Side-chain substitutions in a minibinder for ribosomal RNA large subunit methyltransferase H

The starting design is a 68-residue, three-helix minibinder that lays its second and third helices against the target, bacterial ribosomal RNA large subunit methyltransferase H. All structures and binding effects here are computed, and none has been tested experimentally.

Target sequence: MVRGKEASWVKIVFCFTGKTVKGPVYEIVEDYRARIRKWAGVEIIEAKNLRLQSREGIHLLLSPSGRTLSSEEFADIIQKSMEQAVKHLFFYTGGPSGICKEIASKADMTLSLSAMTFNHQLVRAMLLEQVYRAFTIIRGEPYHK

Starting binder sequence: SKKEEAEAERAKFMKQMEENPDDKEVYKKVVKEALEIFEESGDPDYLKLFLRVLRLFEDKFGKKYESQ

The binder's V31, K32, L35, F50, L51 and L54 cover a largely nonpolar patch around target M116, F118, L122 and M126. Its F38, P44 and L47 cover another at target P24, V25 and I28. Further along helix 3, R55, E58 and D59 hydrogen-bond to target Q130, S114 and S71, respectively. Each candidate is built from and compared with the reference, the best design so far. Substitutions are always in the binder.

We begin with E58→N and E66→N. E58 bonds to target S114, while the loop residue E66 grazes target R67. With these substitutions, the binder is predicted to bind more strongly, and both are carried forward. N58 keeps the bond and adds one to the backbone of target L113, and N66 rests against target T68. An amide can donate as well as accept hydrogen bonds, which may suit this target loop, though either substitution could be responsible.

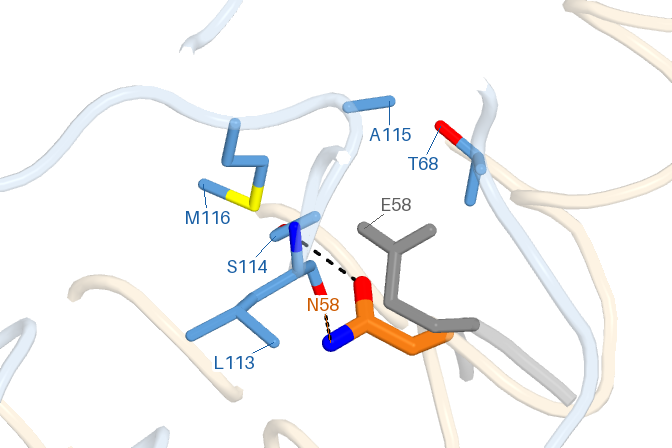
E58→N, with the old side chain gray, the new one orange, and target residues including L113 and S114 blue. These views use one predicted model apiece and draw its polar contacts as dashes; a bond that most other predictions lack is treated as absent in the text.

Next come K28→L and L51→Y. K28, on helix 2, brushes target M116, and L51 sits against target A125 and M126. I'd call this pair a heavy loser for predicted binding. No reliable binding arrangement emerges, perhaps because tyrosine is too bulky to fit against the target helix.

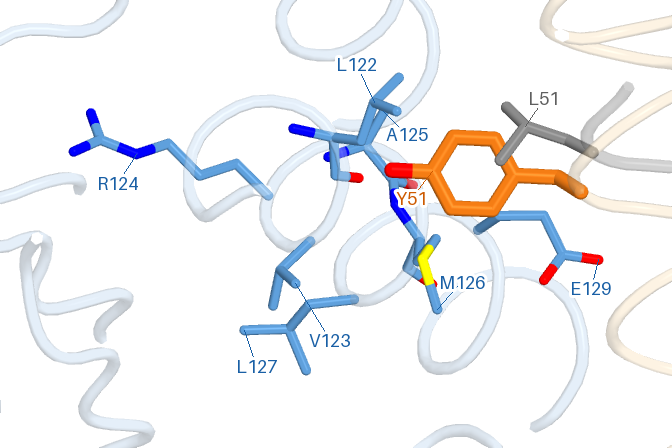
L51→Y near target A125, M126 and E129.

V31→T and F50→N alter two residues touching target F118, with V31 also meeting target M116. Carrying both, the binder forms a modeled interaction far weaker than that of the reference. Its placement becomes uncertain. Burying polar groups costs them their bonds to water, and this nonpolar patch probably offers little in return.

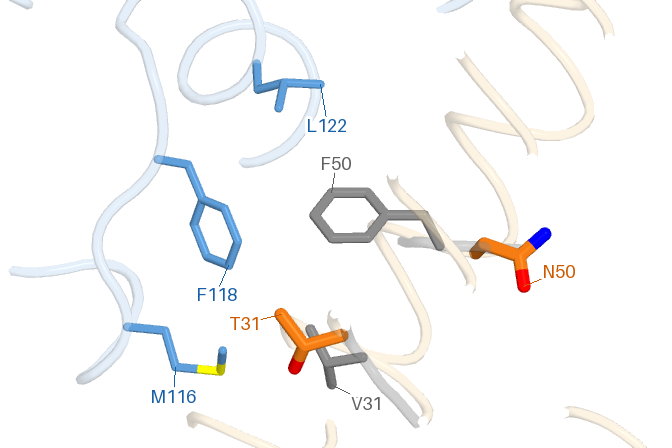
V31→T and F50→N beside target M116, F118 and L122.

Consider F38→I with N58→D. F38, on helix 2, lies against target P24, and N58 bonds to target L113 and S114. As a variant of the reference, this candidate is predicted to be a much weaker binder. The binder shifts, I38 only skims target P24 and I28, and D58 trades the backbone bond at target L113 for one at A115. Losing the ring and restoring a negative charge may both contribute.

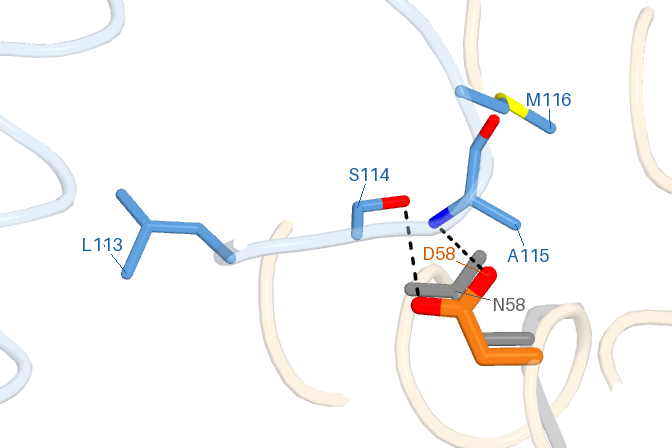
N58→D beside target L113, S114 and A115.

R55→H replaces an arginine that bonds to target S71 and Q130 and forms a salt bridge with target E129. Alongside it, N58→L replaces the amide facing target L113 and S114. Following these substitutions, the binder is expected to bind far more weakly. The new contacts are uncertain, but leucine's side chain cannot hydrogen-bond, a plausible cost beside the target loop.

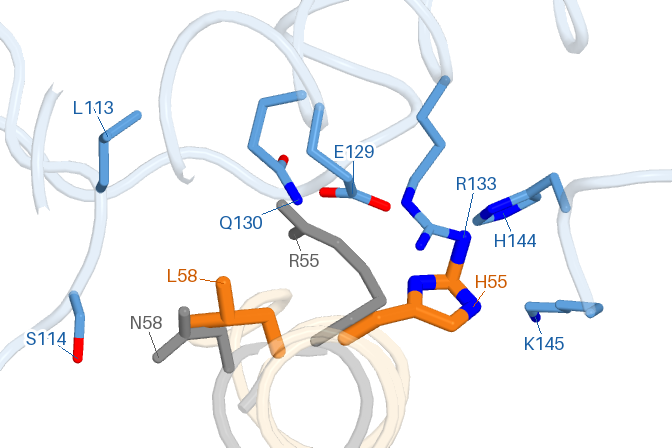
R55→H and N58→L with target L113, S114, E129 and Q130.

Now take R52→Q and D59→L. R52 lies near the similarly charged target K145, and D59 bonds to target S71. Modeling suggests much poorer binding. Neither new residue holds a steady contact, and the binder shifts, losing contacts at target P24 and V25. Losing the serine bond may outweigh any relief of repulsion.

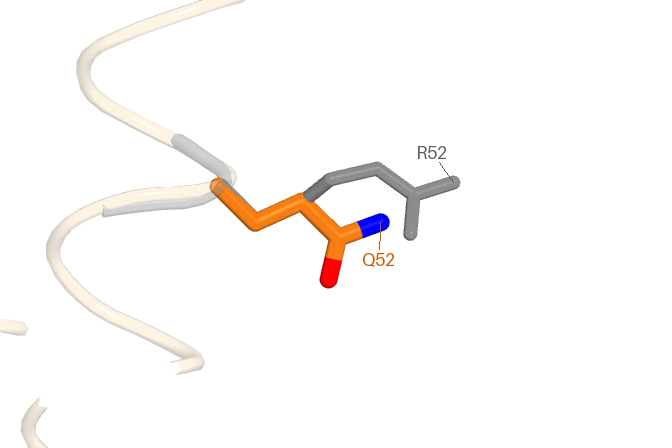
R52→Q, with no target residue close enough to draw.

L54→Q and R55→Q change neighbors on helix 3. L54 touches target F118 and M126, while R55 engages target S71, E129 and Q130. Edited this way, the binder is predicted to bind far more strongly, and it becomes the reference. Q54 keeps both nonpolar contacts and adds hydrogen bonds to target S114 and the L113 backbone. Q55 gives up the arginine's bonds and leans on target R133. Glutamine seems suited to position 54, where nonpolar surface meets a polar loop, although the two effects are not separated.

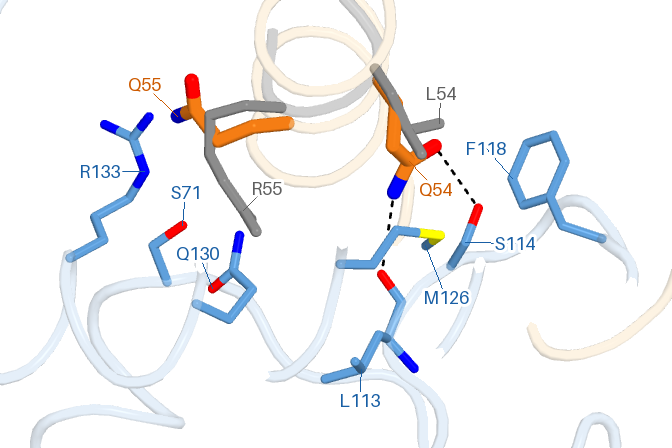
L54→Q and R55→Q among target L113, S114, F118, M126 and R133.

The next candidate combines F38→V and Q68→V. F38 now contacts target P24 and L122, whereas the terminal Q68 has no lasting partner. I'd call this a loser by a wide margin in predicted binding. The binder finds no dependable position, possibly because valine cannot span the gap that the ring fills.

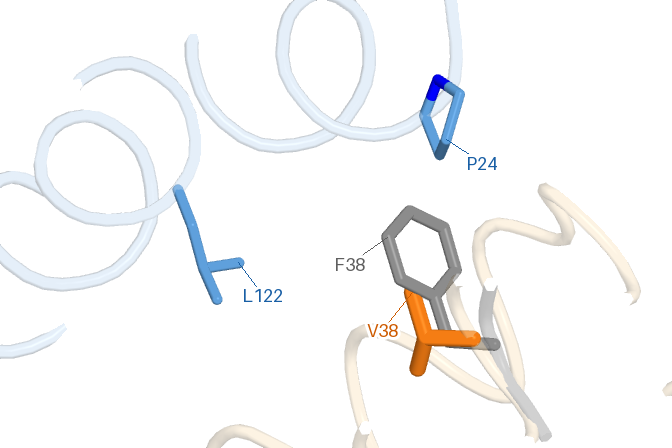
F38→V near target P24 and L122.

R10→S comes with F38→T. R10, on helix 1, touches target K145 and bonds to its backbone, while F38 bridges target P24 and L122. With this pair, the computed interaction is far weaker than the reference's. The complex is poorly defined. A small polar threonine probably covers the ring's site badly, and shortening R10 may add to the cost.

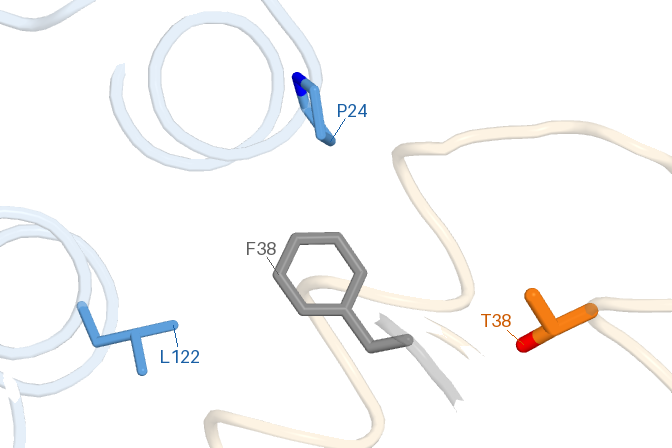
F38→T near target P24 and L122.

Turn to L47→M and Q68→L. L47 nestles among target P24, V25 and I28, and Q68 makes no regular contact. This variant is predicted to be a far weaker binder than the reference. There is no trustworthy geometry to explain why. Methionine is also nonpolar, so leucine's branched shape may matter.

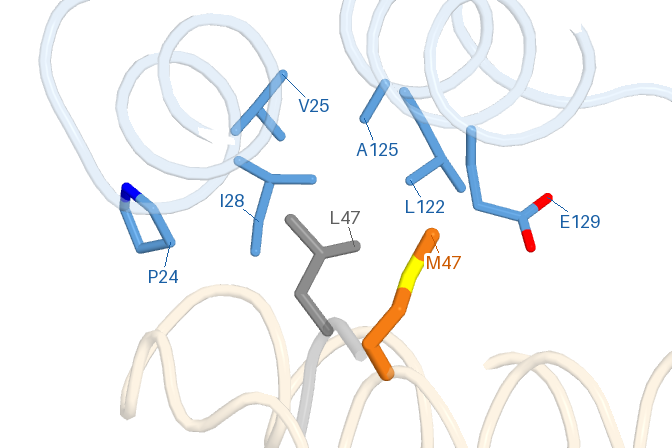
L47→M beside target P24, V25 and I28.

F38→Y adds a hydroxyl to the ring at target P24 and L122, and L51→K replaces the leucine against target A125, M126 and E129. After these changes, the binder is expected to bind much more weakly. Its position is unresolved. Burying lysine's charge is a likely penalty, even with target E129 nearby.

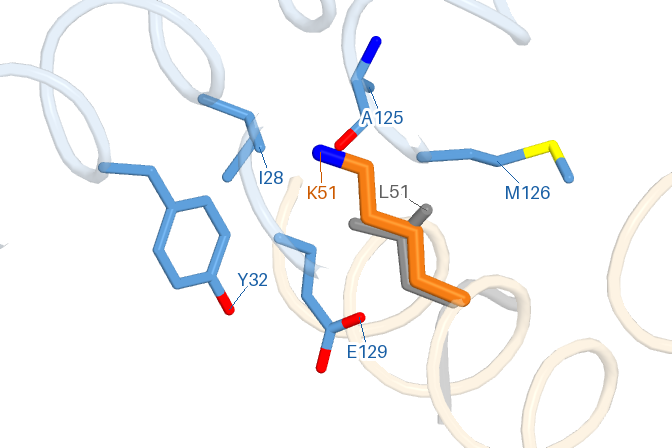
L51→K with target A125, M126 and E129.

G62→D and S67→I both fall in the loop after helix 3. G62 lightly touches target T68 and A115, and S67 has no consistent partner. The calculation points to much poorer binding. No convincing complex forms, so contacts offer no explanation. One possibility is that aspartate is unwelcome near target E73.

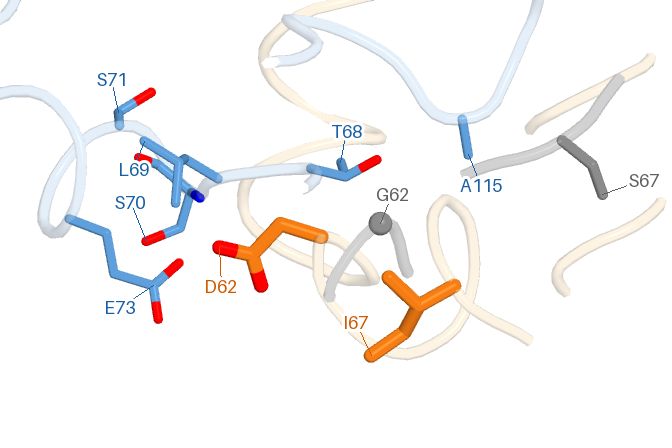
G62→D and S67→I with target T68, S70, E73 and A115.

F50→Y and G62→Y introduce two tyrosines. F50 presses against target F118 and M126, and G62 skirts target T68 and A115. So edited, the binder is predicted to bind far less strongly. It cannot be placed reliably. A hydroxyl buried at position 50 or a bulky ring at 62 could each be responsible.

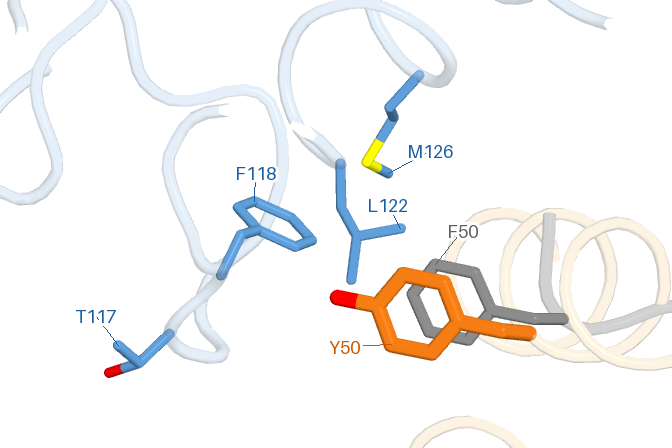
F50→Y beside target F118, L122 and M126.

N58→E and D59→N swap the order of amide and acid. In this reference, N58 bonds to the backbones of target L69, L113 and A115, and D59 to both the backbone and side chain of target S71. I'd expect this pair to lose a great deal of binding. E58 bonds to target S114 and the A115 backbone, but N59 only brushes target S71 and H144, and Q54 loses its bond to target L113. As with D59→L, losing the hold on target S71 is a plausible cause.

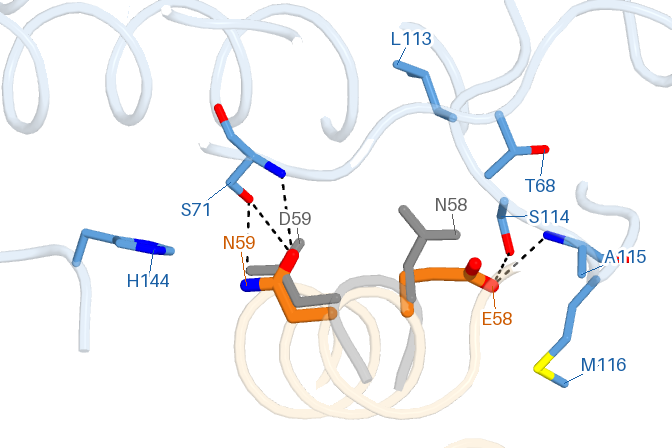
N58→E and D59→N with target S71, S114, A115 and H144.

F38→Y returns, now with K32→R. K32 rests on target M116, and F38 on target P24 and L122. Carrying these, the binder roughly matches the reference in predicted binding, and neither is kept. R32 still meets target M116 and Y38 still meets target P24, though Q54 and N58 lose their bonds to target L113. Position 38 apparently tolerates another aromatic ring, which points to L51→K as the main problem in the earlier pairing.

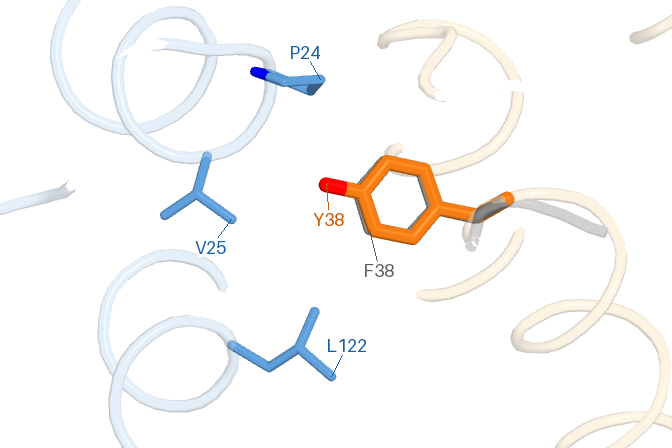
F38→Y beside target P24, V25 and L122.

N66→Q and S67→N alter the tail, where N66 grazes target T68 and S67 has no stable contact. This variant is modeled as about equally effective, so the reference stands. Q66 bonds to target T68 and the G66 backbone, while N67 stays unengaged. Bonds from a presumably flexible tail may do little more than replace bonds to water.

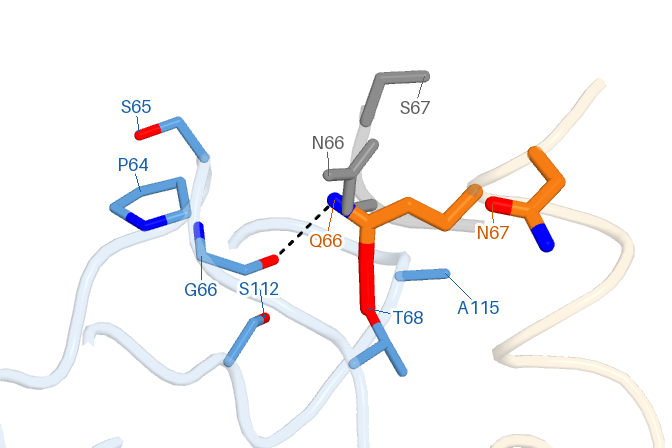
N66→Q and S67→N near target G66 and T68.

G42→N and G62→V give side chains to two loop glycines. G42 makes glancing contact with target P24, as G62 does with target T68 and A115. Following these substitutions, the binder is predicted to bind more strongly, and both join the reference. N42 settles against target P24, and V62 against target T68, L69 and S70. The added packing seems to outweigh losses elsewhere, including a salt bridge from binder K63 to target E73. Valine may fit where aspartate and tyrosine do not, but it cannot take sole credit.

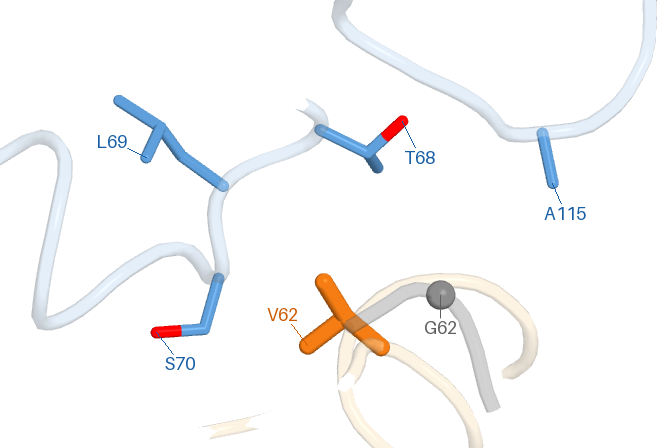
G62→V beside target T68, L69 and S70.

Consider K48→R and N66→K. K48 lies along target I28, and N66 now has no persistent contact. Modeling suggests essentially unchanged binding, and the pair is not kept. R48 retains the contact and adds a salt bridge to target D31, but also approaches the positive target R35, so attraction and repulsion may cancel. K66 finds no steady partner.

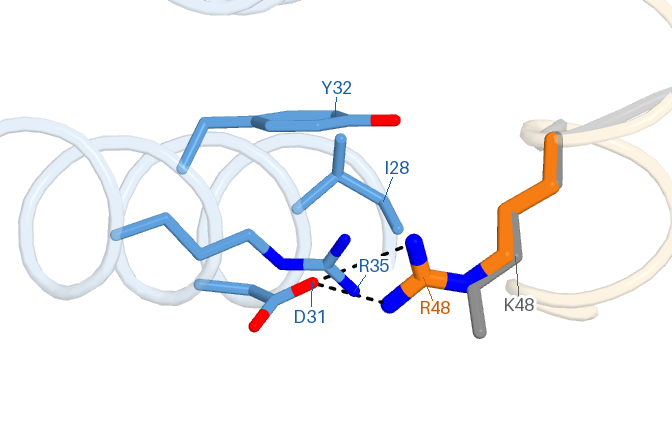
K48→R with target I28, D31 and R35.

The best design overall carries G42→N, L54→Q, R55→Q, E58→N, G62→V and E66→N. Its interface is modeled with confidence, and its predicted binding is far better than that of the starting design.

Final binder sequence: SKKEEAEAERAKFMKQMEENPDDKEVYKKVVKEALEIFEESNDPDYLKLFLRVQQLFNDKFVKKYNSQ

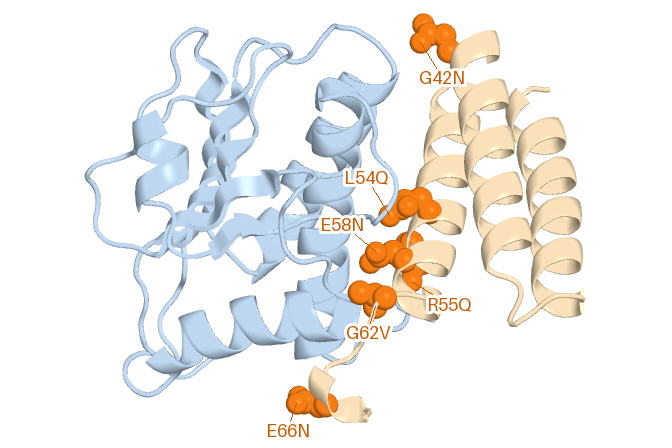
The whole final complex, with the target pale blue, the binder pale orange, and side chains that differ from the start as orange spheres.

For this target, the predictions favor a closely fitted nonpolar center, with the caution that every substitution is assessed in a pair. On the binder, that means V31, L35 and F50 around target F118, leucines at 47 and 51 against the target helices, and an aromatic ring at 38 over target P24. Beside this center, they favor neutral amides at 54 and 58 to bond with the target's loop backbone, glutamine at 55, and aspartate at 59 for target S71. At the rim, the modest side chains of N42 and V62 extend the packing.

The predictions argue against polar, charged or reshaped side chains at 31, 47, 50 and 51, smaller nonaromatic ones at 38, an acid or leucine at 58, replacing D59, and aspartate or tyrosine at 62. Extra hydrogen bonds from the tail, or a salt bridge beside a like charge, bring little computed benefit.